Interviewer: The target is 30S ribosomal protein S24e from Candidatus Pacearchaeota: MKIQKDFKNDLLGRREIEGFMEHTENPGKEGAKKAVVDFLKVDGNLVVIKRVVGNFGSNVFYVEAYVYDNEDAMKKVEPKPKEKKK

The starting nanobody is: QVQLVESGGGLVQAGDSLRLSCAASGRSFDLSNMGWFRQALGKEREFVAVITSSGKDKYYTDSVKGRFTISRDNAKNTVYLQMNSLKPEDTAVYYCARVLYITDNPAEWNSPDNYWGQGTQVTVSS

A model of the two together, with the target as the first chain:
Amino acid sequence: MKIQKDFKNDLLGRREIEGFMEHTENPGKEGAKKAVVDFLKVDGNLVVIKRVVGNFGSNVFYVEAYVYDNEDAMKKVEPKPKEKKK
Amino acid sequence: QVQLVESGGGLVQAGDSLRLSCAASGRSFDLSNMGWFRQALGKEREFVAVITSSGKDKYYTDSVKGRFTISRDNAKNTVYLQMNSLKPEDTAVYYCARVLYITDNPAEWNSPDNYWGQGTQVTVSS
């Protein structure tokens, strides 16, 4: 895995990661999470995969991920299914 | 919230073996890095062994390499420390931890932000 961007967002308590990984087929969000966790050696419960994008016929996939400082930071920011009000 | 419960400590003689267990509750264990740390009387808590969430990478402090083995069973939410050829210098309270970050500097792995167990006493007599 090769990191292109590793931006520390102190306001939101997270690292914003953009990078590339080699894979024989689309790794999906689960495969991308494994790659990020293995490469950065962070707790996978703090990792959110935002995008995984590949080109036709390429073994190289673009990955966008957030790595939160803690679960409280993640809970404040990540979508919740039942926060809609009437 | 997250609870970590150590067991398997006790009093043994030099040269003996012990196996410590740590049962985790309250969240996805299979995504967490886990570790064992120890604190001897009058000393700071120190890193002993760390295992990545996948179990693929294992790290040991120099004084235990070749004698201690860290392992995990994700189906049982349990991490183990097999301690062989115990020495009096291994006497300490042993703590299980959920290690949030494995950095290039092992001193940072002993973070107050980790989730810590209550500890189990290991005493090795000569």

Designer: All structures and binding effects discussed here are predicted by computer, not measured.

Interviewer: Numbering sequentially along each chain, what does the binder change L100F do?

Designer: L100, in the CDR3 loop, lies against target D43, and their backbones hydrogen-bond. With phenylalanine the modelled interaction gets weaker, so the starting design remains our reference. No reliable binding arrangement emerges, but the rigid ring may fit less well than leucine.

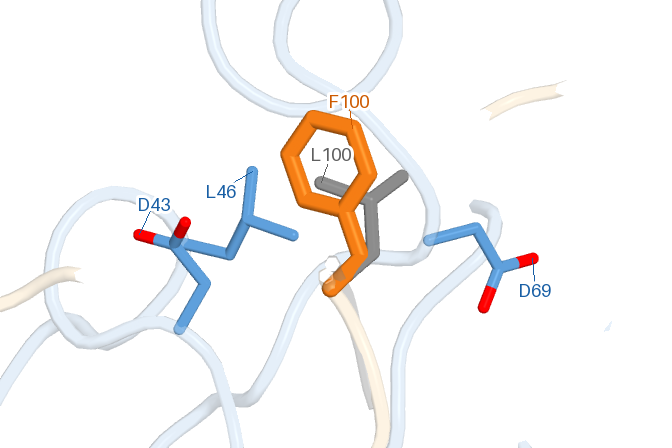
L100F near target D43, L46 and D69, with the old side chain gray, the new one orange and target residues blue. These views use one predicted model apiece and draw its polar contacts as dashes; the text counts only contacts that most of the models share.

Interviewer: What about L31H, in CDR1?

Designer: L31 rests against target G44 and N45, bonding backbone to backbone with G44. Histidine makes the modelled interaction weaker. The mutant's placement is uncertain; perhaps a polar ring cannot reproduce leucine's packing.

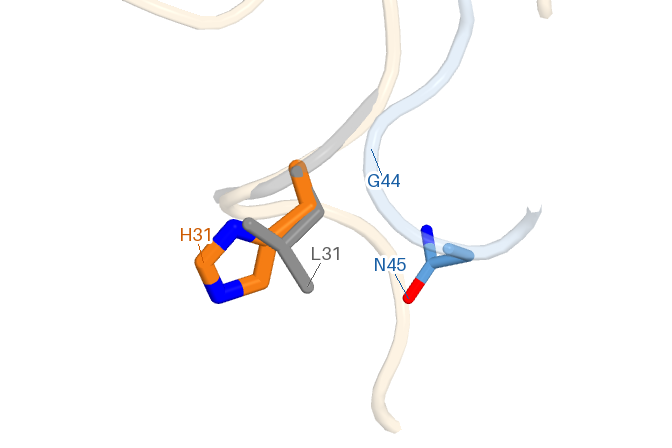
L31H superimposed on the reference pose, beside target G44 and N45.

Interviewer: And Y115F, in CDR3?

Designer: Y115 only grazes target E71. The modelled interaction is about the same, and tyrosine stays. F115 has no consistent partner, though binder S54 gains a hydrogen bond and binder K56 a salt bridge, both to target D38. The hydroxyl seems dispensable in this setting.

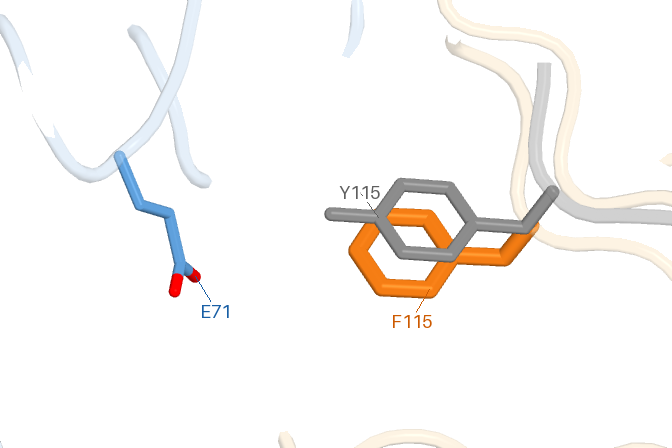
Y115F beside target E71.

Interviewer: How does S32R fare?

Designer: S32, in CDR1, hydrogen-bonds to target D43 and N45. The modelled interaction gets weaker, with no dependable pose. Although arginine complements aspartate in charge, it may be too large for this spot.

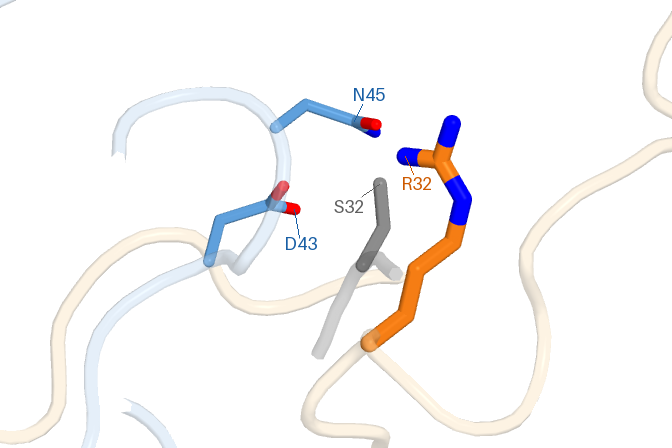
S32R with target D43 and N45.

Interviewer: What happens with S53E, in CDR2?

Designer: S53 lightly brushes target V37. Glutamate weakens the modelled interaction. Its position is unresolved, but a longer, negative side chain could crowd the site or repel target D38.

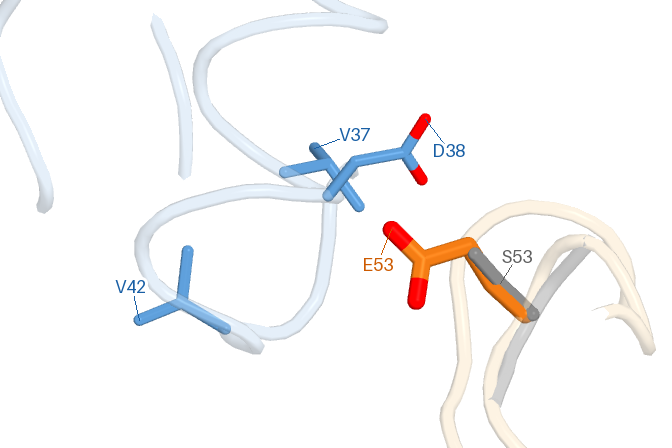
S53E overlaid on the reference pose, near target V37, D38 and V42.

Interviewer: And S53G?

Designer: This removes the same serine, with its marginal contact to target V37. Again the modelled interaction is weaker, and the binder cannot be placed reliably. Glycine may loosen the loop; together, these mutants suggest that a small polar side chain suits the position.

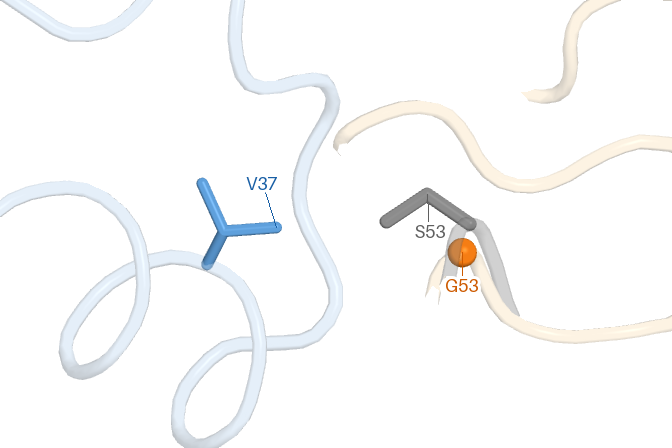
S53G beside target V37.

Interviewer: What does D57E do?

Designer: D57, in CDR2, forms a salt bridge with target K41. The modelled interaction gets stronger, and this mutant becomes the reference. E57 makes the same bridge, so the contacts alone don't explain the gain. Its extra methylene may let the charges meet more comfortably.

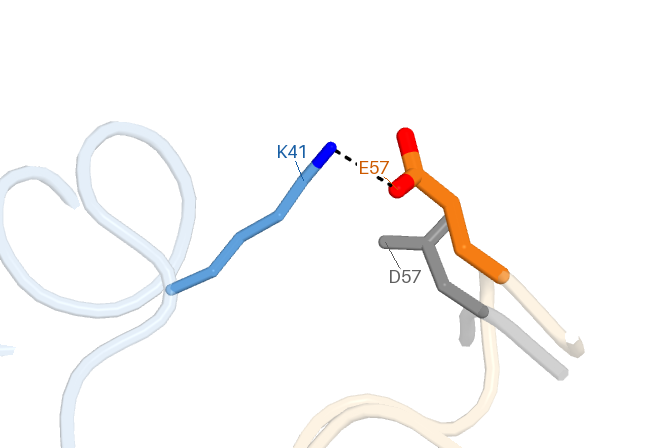
D57E with target K41.

Interviewer: How about S54Y in that loop?

Designer: S54 sits just within reach of target D38. Tyrosine gives a weaker modelled interaction and no trustworthy pose. The large ring may be hard to accommodate there.

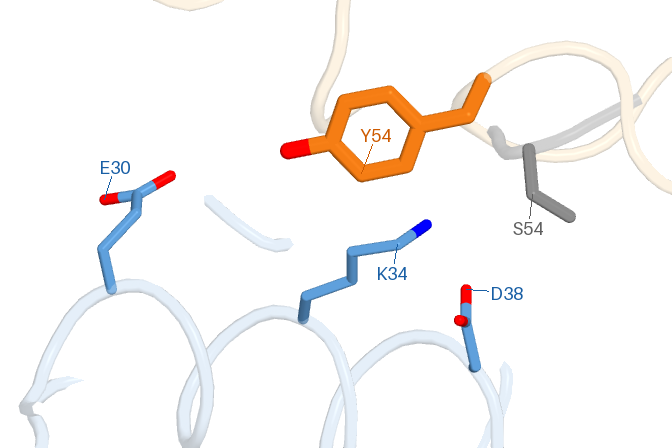
S54Y near target E30, K34 and D38.

Interviewer: And I102D, in CDR3?

Designer: I102 presses against target K41, with a hydrogen bond joining their backbones. The modelled interaction becomes much weaker. No clear arrangement is predicted, but aspartate probably sacrifices nonpolar packing and puts a charge where shedding water is costly.

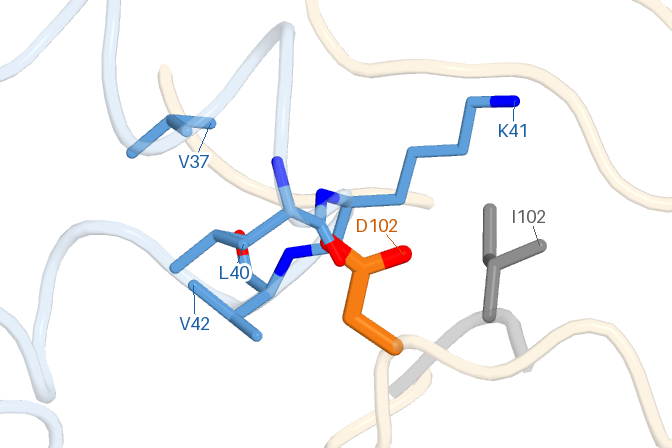
I102D placed on the reference pose, with target V37, L40, K41 and V42.

Interviewer: What comes of L100Y?

Designer: In the current reference, L100 touches target D43 and L46 and keeps its backbone bond to D43. The modelled interaction gets weaker, leaving the pose uncertain. As with phenylalanine, an aromatic ring may be the wrong shape.

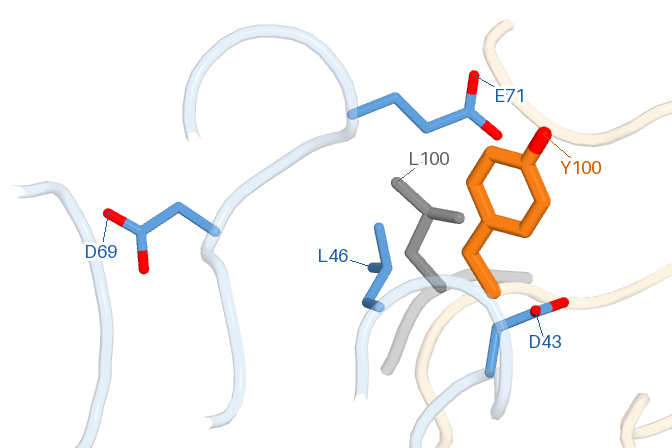
L100Y among target D43, L46, D69 and E71.

Interviewer: And next door, Y101R?

Designer: Y101 lies against target V42 and D69 and hydrogen-bonds to the backbone of target Y68. Arginine makes the modelled interaction stronger, so the reference is now D57E+Y101R. R101 bonds to the backbone of target D69 instead. A flexible, positive hydrogen-bond donor plausibly suits this acidic stretch, though no salt bridge appears.

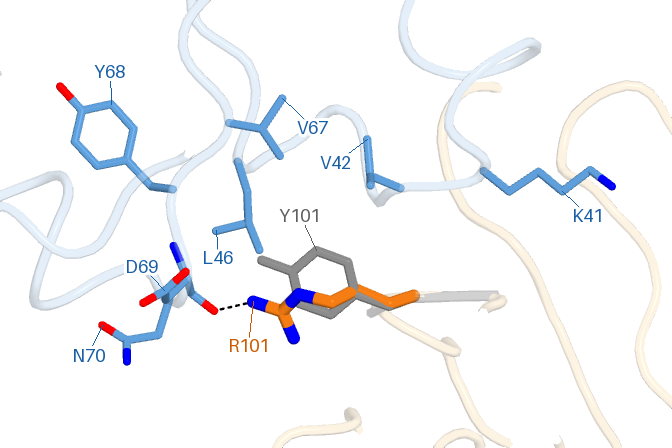
Y101R with surrounding target residues, including V42, Y68 and D69.

Interviewer: What is the effect of L31Q?

Designer: L31 now contacts target K34 and G44, still bonding to the G44 backbone. The modelled interaction comes out weaker. Glutamine preserves the bond and packing with G44 but loses K34. Like histidine, it is more polar than leucine, suggesting that this position prefers a hydrophobic side chain.

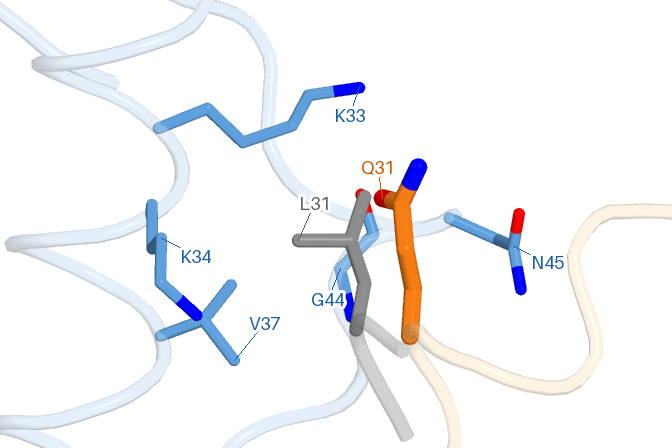
L31Q near target K33, K34, V37, G44 and N45.

Interviewer: How about N33D, also in CDR1?

Designer: Binder N33 hydrogen-bonds to the backbone of target K41. Here the modelled interaction gets far weaker, and no convincing pose remains. Aspartate is similar in size but lacks asparagine's hydrogen-bond donor, so it may leave a negative charge facing a backbone oxygen.

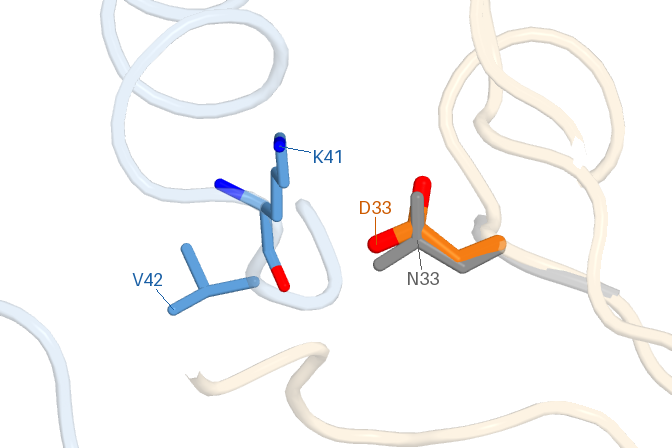
N33D superimposed on the reference pose, beside target K41 and V42.

Interviewer: And S54D?

Designer: S54 has only glancing contact with target D38. The modelled interaction is essentially unchanged, and serine stays. D54 sits near the like-charged D38 without an evident penalty. Given the tyrosine result, size may matter more here than charge.

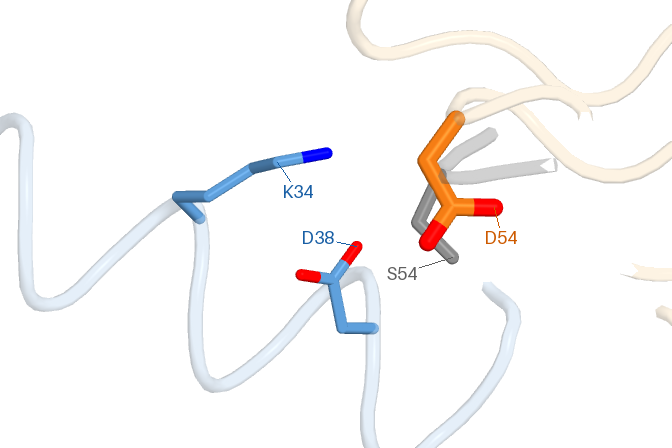
S54D with target K34 and D38.

Interviewer: What does L100F do on the D57E+Y101R reference?

Designer: L100 still nestles against target D43 and L46, bonded to the D43 backbone. The modelled interaction is much weaker. F100 retains those contacts, but binder R101 loses its bond to target D69. Binder S54 and K56 gain a hydrogen bond and a salt bridge, respectively, to target D38. The ring may shift the binder at its neighbor's expense, although it is also unfavorable without R101.

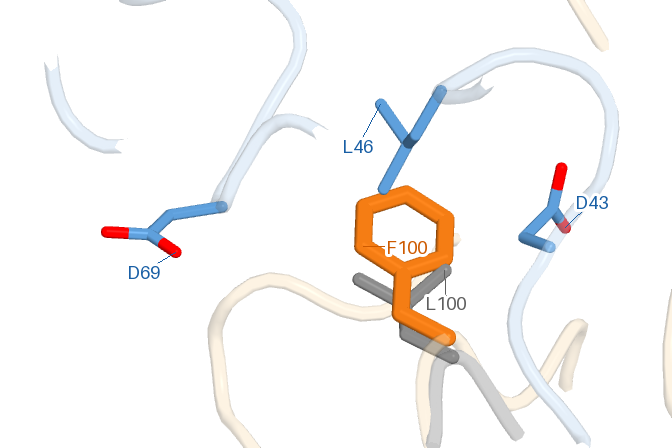
L100F beside target D43, L46 and D69.

Interviewer: What about Y59P, in CDR2?

Designer: Y59 hydrogen-bonds to target K41. Proline leaves the modelled interaction about level, so the reference keeps tyrosine. P59 makes no lasting target contact, which suggests that the bond contributes little.

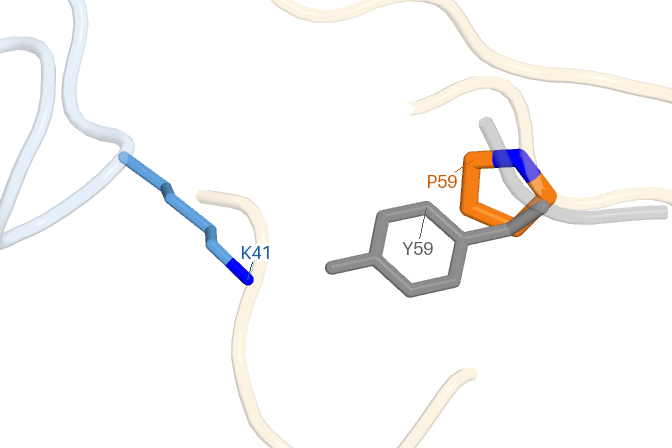
Y59P near target K41.

Interviewer: And S32A?

Designer: In this reference, S32 hydrogen-bonds to target D43. The modelled interaction gets stronger, and the change is kept. A32 scarcely meets D43, and binder S28 loses its bond to target N45. However, binder L31 gains packing against target K33 and V37, as does binder R98 against D43. Unlike arginine, a small alanine may let its neighbors settle closer.

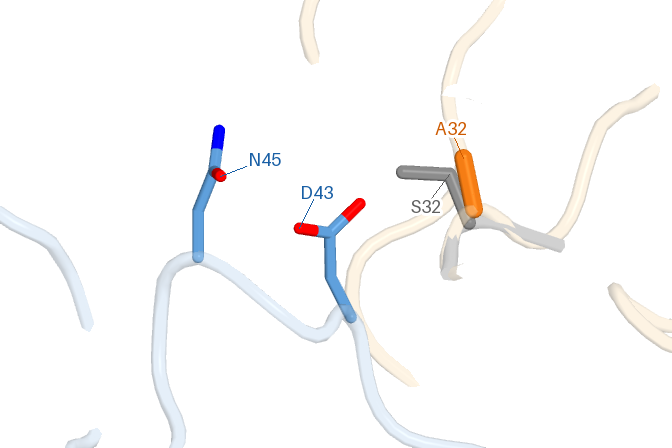
S32A with target D43 and N45.

Interviewer: Which design is best overall?

Designer: S32A+D57E+Y101R, whose modelled interaction is far stronger than the starting design's and whose interface is confidently predicted. Its sequence is: QVQLVESGGGLVQAGDSLRLSCAASGRSFDLANMGWFRQALGKEREFVAVITSSGKEKYYTDSVKGRFTISRDNAKNTVYLQMNSLKPEDTAVYYCARVLRITDNPAEWNSPDNYWGQGTQVTVSS

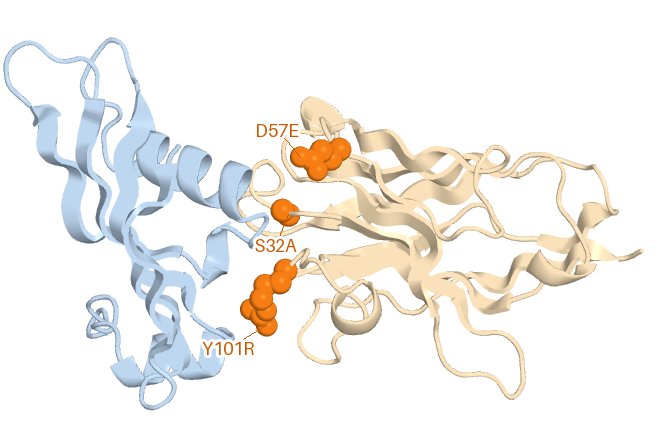
The final complex, with the target pale blue, the binder pale orange and the side chains of S32A+D57E+Y101R as orange spheres.

Interviewer: What does this target want from a binder?

Designer: The predictions favor backbone hydrogen bonds along target K41 to G44, supported by nonpolar, nonaromatic side chains: binder L31 at G44, L100 at D43 and I102 at K41. They also favor a neutral donor, binder N33, facing the K41 backbone.

Around that core, they favor glutamate at binder 57 to pair with target K41, and arginine at 101 to reach the backbone of target D69. Binder R98 forms a salt bridge with target D43, though no mutant tests its importance. Small residues suit the positions nearby: alanine at binder 32, and serine at 53, which hydrogen-bonds to target D38 in the final design. Binder Y59 and Y115 also make hydrogen bonds there, but appear more tolerant of change.

On the binder, the predictions argue against aromatic rings at 100 or 54, polar replacements at 31, arginine at 32, glutamate or glycine at 53, and especially aspartate at 33 or 102.